Designing a minibinder against an SCP-like protein

How does a small protein grip a surface made largely of polar groups? This site on an SCP-like protein from Eubacteriales mixes serines, asparagines and charged residues with a few aromatic rings and a strand edge. Each polar group that a binder covers gives up water and needs a suitable partner in return. All structures and binding changes here are computed predictions, with nothing measured in the lab.

Target sequence: MVQLVNQEREKAGLQPLSISRSAEAAALIRSKEIENSFSHTRPNGSSFSTALKEQGVSYRSSGENIAWGQKTPEQVMQGWMNSPGHRANILNANFTAIGVGYYRNAAGVNYWTQLFIG

Starting binder sequence: MRKFSFKASKDKDEDGKTVWEVIVRADDDIIPAEYVGISYEELKKRLKEQFGDLLTEEEIEIIAKAFQ

Predicted complex (target, then binder):
């Protein structure tokens, strides 16, 4: 996933995103939450960004892309890059780091999260 | 005609830094953003940078004014 993101950013002349392990932990939590509530508002009513704050992440800006159902990272990336809003997060020059979450439930359904910080 | 709506909130964190939060809906795209510890002038710049490909300048200005 992160390699695919940085390939798109390189094509656009942008610096690559680094991996934030703390944002990665938050993104895993978000991937599980979106199974039950597919929304940028968390099940408890708080903003997606509180998952970052819970992991101790410091940032001046943040963003989130979520998806479910796609079987591969390539498929989910294609869908996000074909969406102007999701593409804008991937290609935002103000983001410096990314955390990626992936969760596959008991029924075999995949849930995907990108958390961006800058 | 495309749909455009948003939710914006302004608050303070534990350190007294301003927290600017927005969720933007444009057609089927629902995109969140959060900015921390930046001025209103920097917020306007960040909104254009993050949403400039999704929203018109007029829509971005509407969001920015909602934080005033």
């Amino acid at each position: 996933m992160v390699q695919l993101v940085n390939q798109e950013r390189e094509k656009a002349g942008l610096q690559p995103l680094s991996i934030s392990r703390s944002a990665e932990a938050a993104a895993l939590i978000r991937s599980k939450e979106i199974e039950n509530s597919f929304s940028h508002t968390r099940p408890n009513g708080s903003s997606f960004s509180t998952a970052l704050k819970e992991q101790g992440v410091s940032y001046r800006s943040s963003g989130e892309n979520i998806a479910w159902g796609q079987k591969t990272p390539e498929q989910v990336m294609q869908g996000w890059m074909n969406s102007p809003g999701h593409r804008a997060n991937i290609l935002n020059a103000n983001f410096t780091a990314i955390g990626v979450g992936y969760y596959r439930n008991a029924a075999g359904v995949n849930y995907w999260t990108q958390l961006f910080i800058g | 005609m495309r749909k455009f709506s948003f939710k914006a909130s302004k608050d303070k964190d534990e350190d007294g830094k301003t927290v600017w939060e927005v969720i933007v809906r444009a057609d089927d795209d629902i995109i969140p953003a959060e900015y921390v510890g930046i001025s209103y002038e920097e917020l306007k710049k960040r909104l254009k940078e993050q949403f400039g490909d999704l929203l018109t300048e007029e829509e971005i200005e509407i969001i920015a004014k909602a934080f005033q």

At the start, the binder's third strand runs across the site, from Asp29 beside target Ser83 to Glu34 and Val36, which pair with the backbone of target Ser62 and Arg60. The binder's first helix meets target Asn89 and Asn94. Each round mutates the working design, the best variant so far, and is compared with it.

1. I30M/E34M is predicted to be strongly damaging. Before the change, binder Ile30 hydrogen-bonds through its backbone to target His40, while binder Glu34 hydrogen-bonds to target Ser49 and Tyr59 and forms a salt bridge with target Lys53. Methionine cannot replace that carboxylate, a plausible cause, but the variant has no reliable pose and the two mutations cannot be separated.

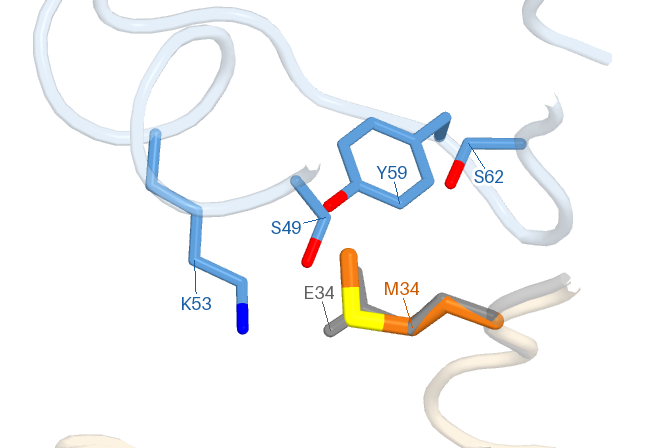
E34M laid onto the earlier pose, with the old side chain gray, the new one orange, and target Ser49, Lys53, Tyr59 and Ser62 blue. Throughout, dashed lines are the polar contacts of just the one model drawn; only those that persist from model to model count as bonds in the text.

2. For D29A/E49H, the prediction is severe damage. Binder Asp29 normally hydrogen-bonds to target Ser83 and the Gly85 backbone, and Glu49, in the first helix, to target Asn94. Alanine has no polar side chain, and histidine differs in shape and charge. Either could matter, since the variant cannot be placed with confidence.

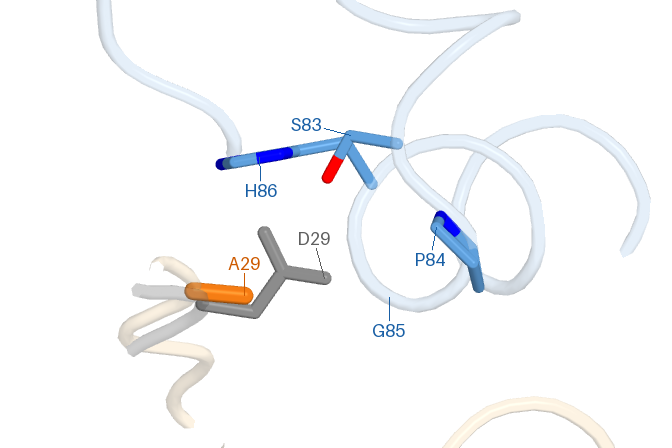
D29A beside target Ser83, Pro84, Gly85 and His86.

3. Q50N is predicted to be damaging. Gln50, in the binder's first helix, hydrogen-bonds to target Asn89. Asparagine keeps the amide but is one methylene shorter, which suggests that reach matters here, although the new pose is too uncertain to confirm it.

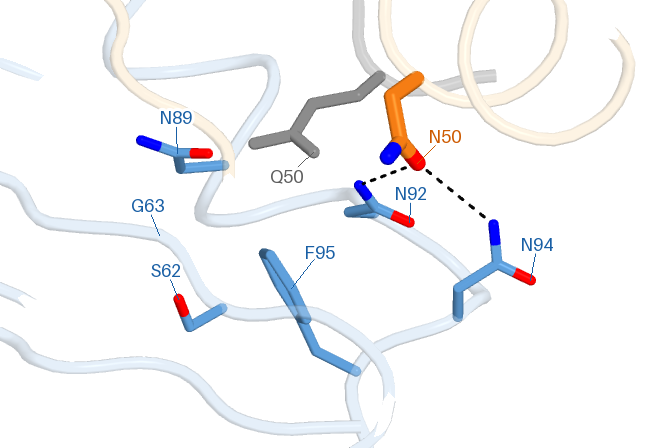
Q50N with nearby target residues, including Asn89, Asn92 and Asn94.

4. E21Y is predicted to be advantageous and enters the working design. Glu21, on the binder's second strand, only grazes target Ser47, whereas tyrosine packs against both Ser47 and Phe48 of the target. The likely benefit is that a ring can cover a nonpolar surface for which a carboxylate is poorly suited.

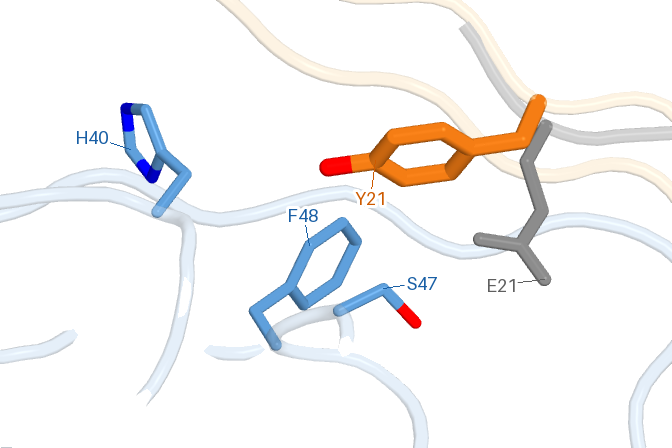
E21Y beside target His40, Ser47 and Phe48.

5. The pair V36M/I38W is predicted to be highly damaging. Binder Val36 rests on target Tyr59 and pairs with the backbone of target Arg60, which Ile38 brushes from the following loop. Larger side chains may crowd this strand pairing, and valine's preference for strands is lost too. No dependable pose is available to check either idea.

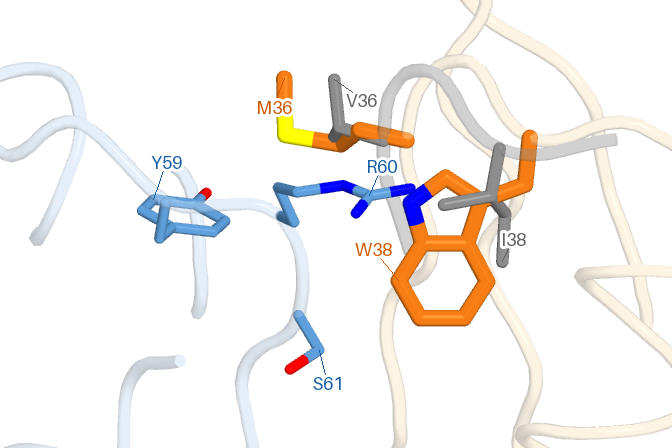
V36M/I38W beside target Tyr59, Arg60 and Ser61.

6. Y21A/I30W is predicted to be strongly damaging. Binder Ala21 has no lasting target contact, so the packing on target Ser47 and Phe48 disappears. Binder Trp30 keeps the backbone hydrogen bond to target His40, but among other shifts, neighbouring Asp29 loses its bond to target Gly85. Removal of the ring fits round 4 as an explanation, though tryptophan may contribute.

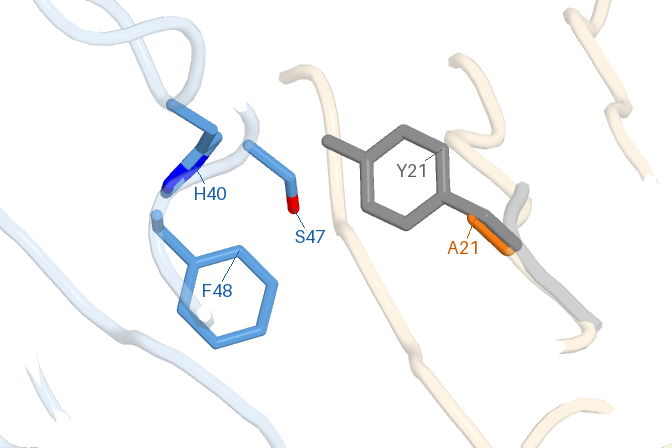
Y21A beside target His40, Ser47 and Phe48.

7. E49D/L54W is predicted to be advantageous, and both mutations are carried forward. Binder Asp49 keeps the hydrogen bond to target Asn94 and now also packs against it. In a binder loop, Trp54 covers target Pro84 and Gly85, where leucine reaches only the glycine. Proline and glycine offer a good seat for a broad ring. Other contacts appear as well, including a bond from binder Gln50 to target Asn92, and neither mutation can be credited alone.

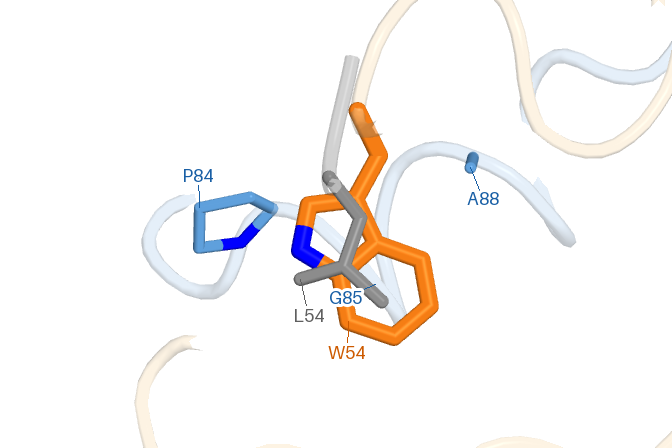
L54W beside target Pro84, Gly85 and Ala88.

8. The double truncation D29A/I31A is predicted to be severely damaging. Binder Ala29 loses the hydrogen bonds to target Ser83 and Gly85, while Ala31 still touches that glycine but no longer reaches target His86. Between them, binder Ile30 loses its backbone bond to target His40. Together, the smaller side chains appear to loosen this end of the strand.

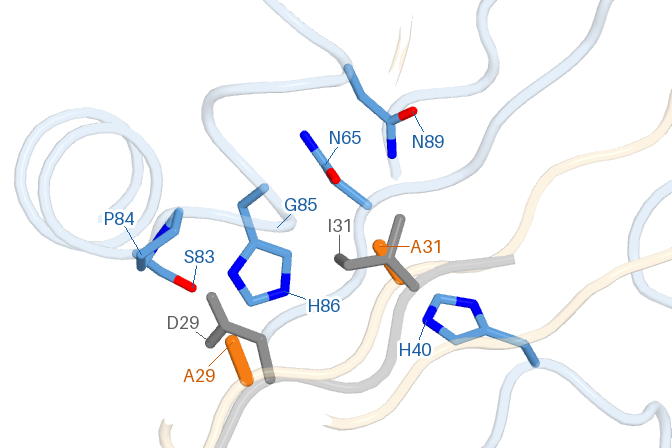
D29A/I31A with nearby target residues, including His40, Ser83, Gly85 and His86.

9. D53Y/I62K is predicted to be advantageous, and both join the working design. Binder position 53 lies in a loop and position 62 in the second helix. Neither holds a steady contact with the target before or after, so the contacts do not explain the gain. An effect on the binder's own fold is possible.

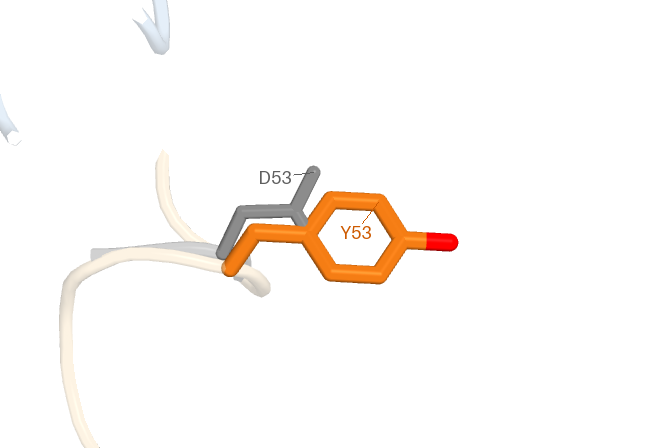
D53Y, with no target residue close enough to be drawn.

10. Y21F/E34R is predicted to be strongly damaging. Lacking the hydroxyl, binder Phe21 only skims target Ser47 and Phe48. Binder Arg34 hydrogen-bonds to target Ser47 and Ser49 and keeps its backbone pairing, but loses the salt bridge to target Lys53, which pairs with binder Glu14 instead. Both the charge reversal and the reduced ring packing are plausible costs.

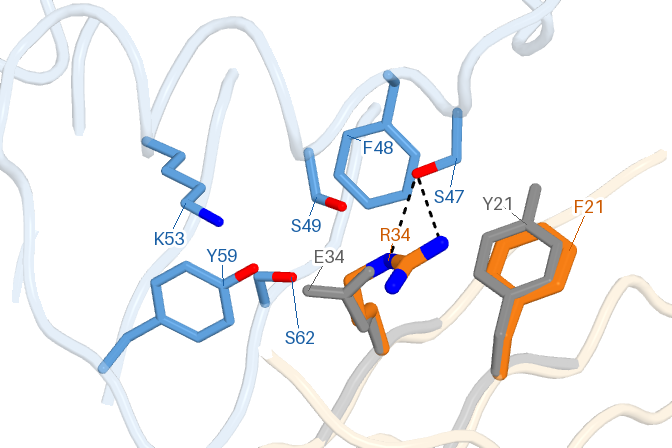
Y21F/E34R with nearby target residues, including Ser47, Phe48, Ser49 and Lys53.

11. With I23F/Y35K, the predicted effect is very damaging. In the working design, Ile23 on the second strand lies against target His40, and Tyr35 on the third against target Ser61. Phenylalanine may be too bulky, and lysine may be repelled by nearby target Arg60. These remain guesses, because the variant's placement is unresolved.

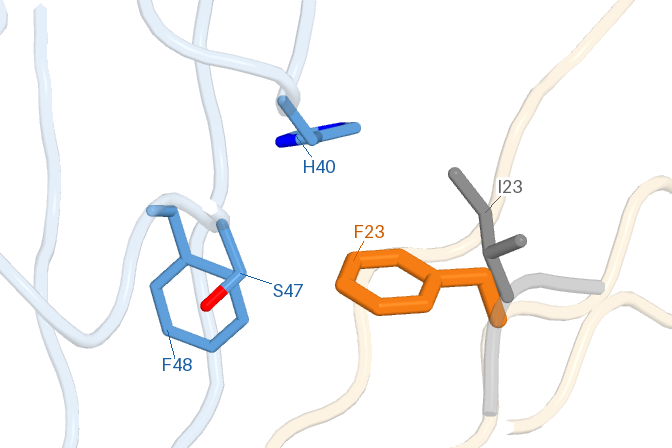
I23F laid onto the earlier pose, beside target His40, Ser47 and Phe48.

12. D27T/D29S is predicted to be highly damaging. Binder loop position 27 gives up only a faint contact with target Pro84. Binder Ser29 makes neither of aspartate's hydrogen bonds to target Ser83 and Gly85, and contacts shift elsewhere too. A short hydroxyl seems a poor substitute for the carboxylate, consistent with rounds 2 and 8, although each changes a second residue.

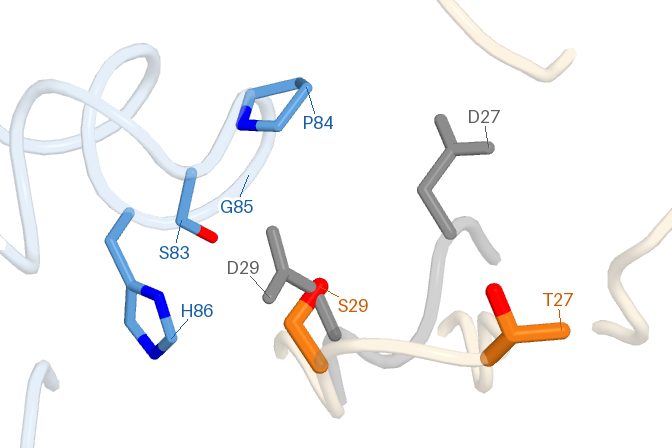
D27T/D29S beside target Ser83, Pro84, Gly85 and His86.

13. In the binder's first helix, D49S/Q50M is predicted to be severely damaging. The hydrogen bonds from Asp49 to target Asn94 and from Gln50 to target Asn89 and Asn92 give way to glancing contacts. Serine is probably too short, and methionine has glutamine's length without its amide, so the asparagines lose these partners.

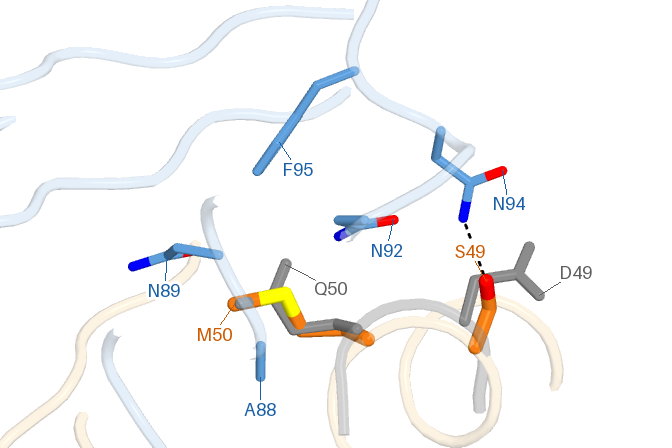
D49S/Q50M with nearby target residues, including Asn89, Asn92 and Asn94.

14. I38M is predicted to be damaging. Binder Ile38 by now packs against target Arg60, as does its replacement. Binder Glu42 gains a salt bridge to that arginine, but binder Arg46 stops packing on it, and Glu34 loses one backbone bond to target Ser62. The branched isoleucine may hold this region in place better than flexible methionine does.

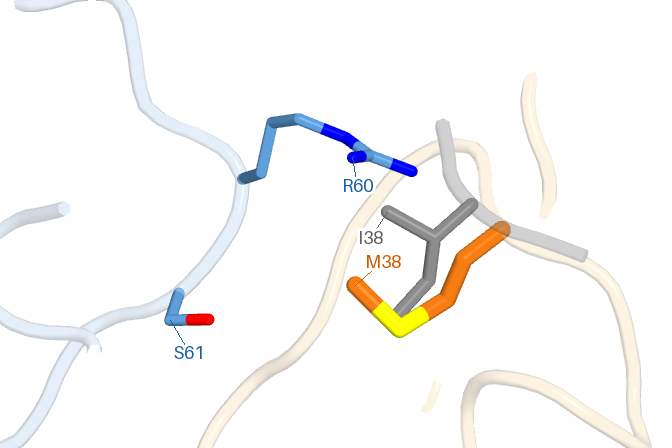
I38M beside target Arg60 and Ser61.

15. E34F/D49L is predicted to be strongly damaging. Binder Phe34 keeps the backbone pairing and lies against target Phe48, Ser49 and Tyr59, while binder Leu49 still touches target Asn94. However, the side-chain hydrogen bonds at both positions are gone, as is the salt bridge to target Lys53. Nonpolar contact apparently does not repay the loss of these polar partnerships.

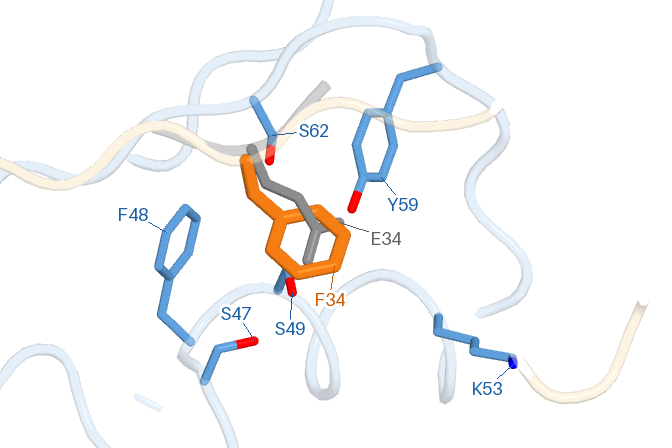
E34F with nearby target residues, including Phe48, Ser49, Lys53 and Tyr59.

16. E34S/Y35T is predicted to be very damaging. Serine lacks the charge and reach with which binder Glu34 engages target Ser49, Lys53 and Tyr59, and threonine offers target Ser61 less surface than tyrosine does. Both losses could contribute, but the variant yields no trustworthy pose.

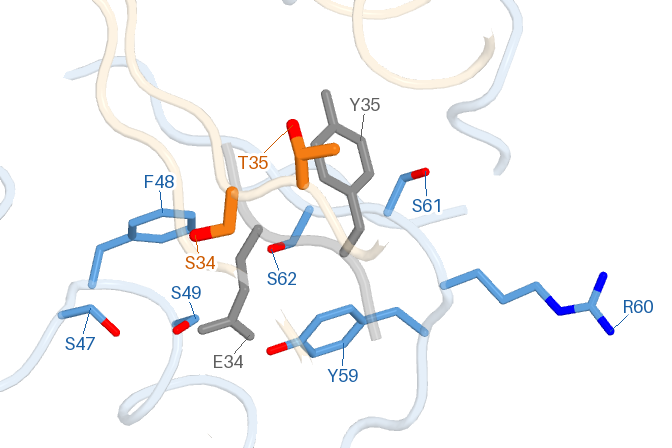
E34S/Y35T laid onto the earlier pose, with target residues including Ser49, Tyr59, Ser61 and Ser62.

The best design overall is the one from round 9, which carries E21Y/E49D/D53Y/L54W/I62K. It is predicted to be far better than the start, and its interface is modelled with confidence.

Final binder sequence: MRKFSFKASKDKDEDGKTVWYVIVRADDDIIPAEYVGISYEELKKRLKDQFGYWLTEEEIEKIAKAFQ

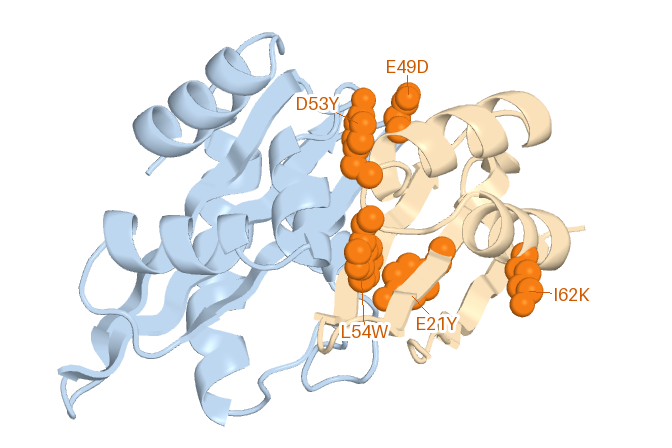
The final complex, with the target pale blue, the binder pale orange and the side chains that differ from the start as orange spheres.

The predictions favor a binder whose third strand pairs with target Arg60 and Ser62 and carries two carboxylates: Asp29 for target Ser83 and Gly85, and Glu34 for target Ser49, Lys53 and Tyr59. In the first helix, they favor polar groups that reach the target's asparagines, with Gln50 for Asn89 and Asn92, and an acid at position 49 for Asn94.

Around these polar contacts, the favored design places aromatic rings: Tyr21 on target Ser47 and Phe48, Trp54 on target Pro84 and Gly85, and Tyr35 on target Ser61. Branched nonpolar side chains at binder positions 23, 31, 36 and 38 complete the packing. Only Tyr21, Ile38 and Gln50 are supported by single mutations, so the other preferences are less certain.

The predictions argue against removing or reversing the strand's two charges, shortening the amide at position 50, trading hydrogen-bonding groups for nonpolar ones, and replacing the branched residues with bulkier, more flexible or much smaller side chains.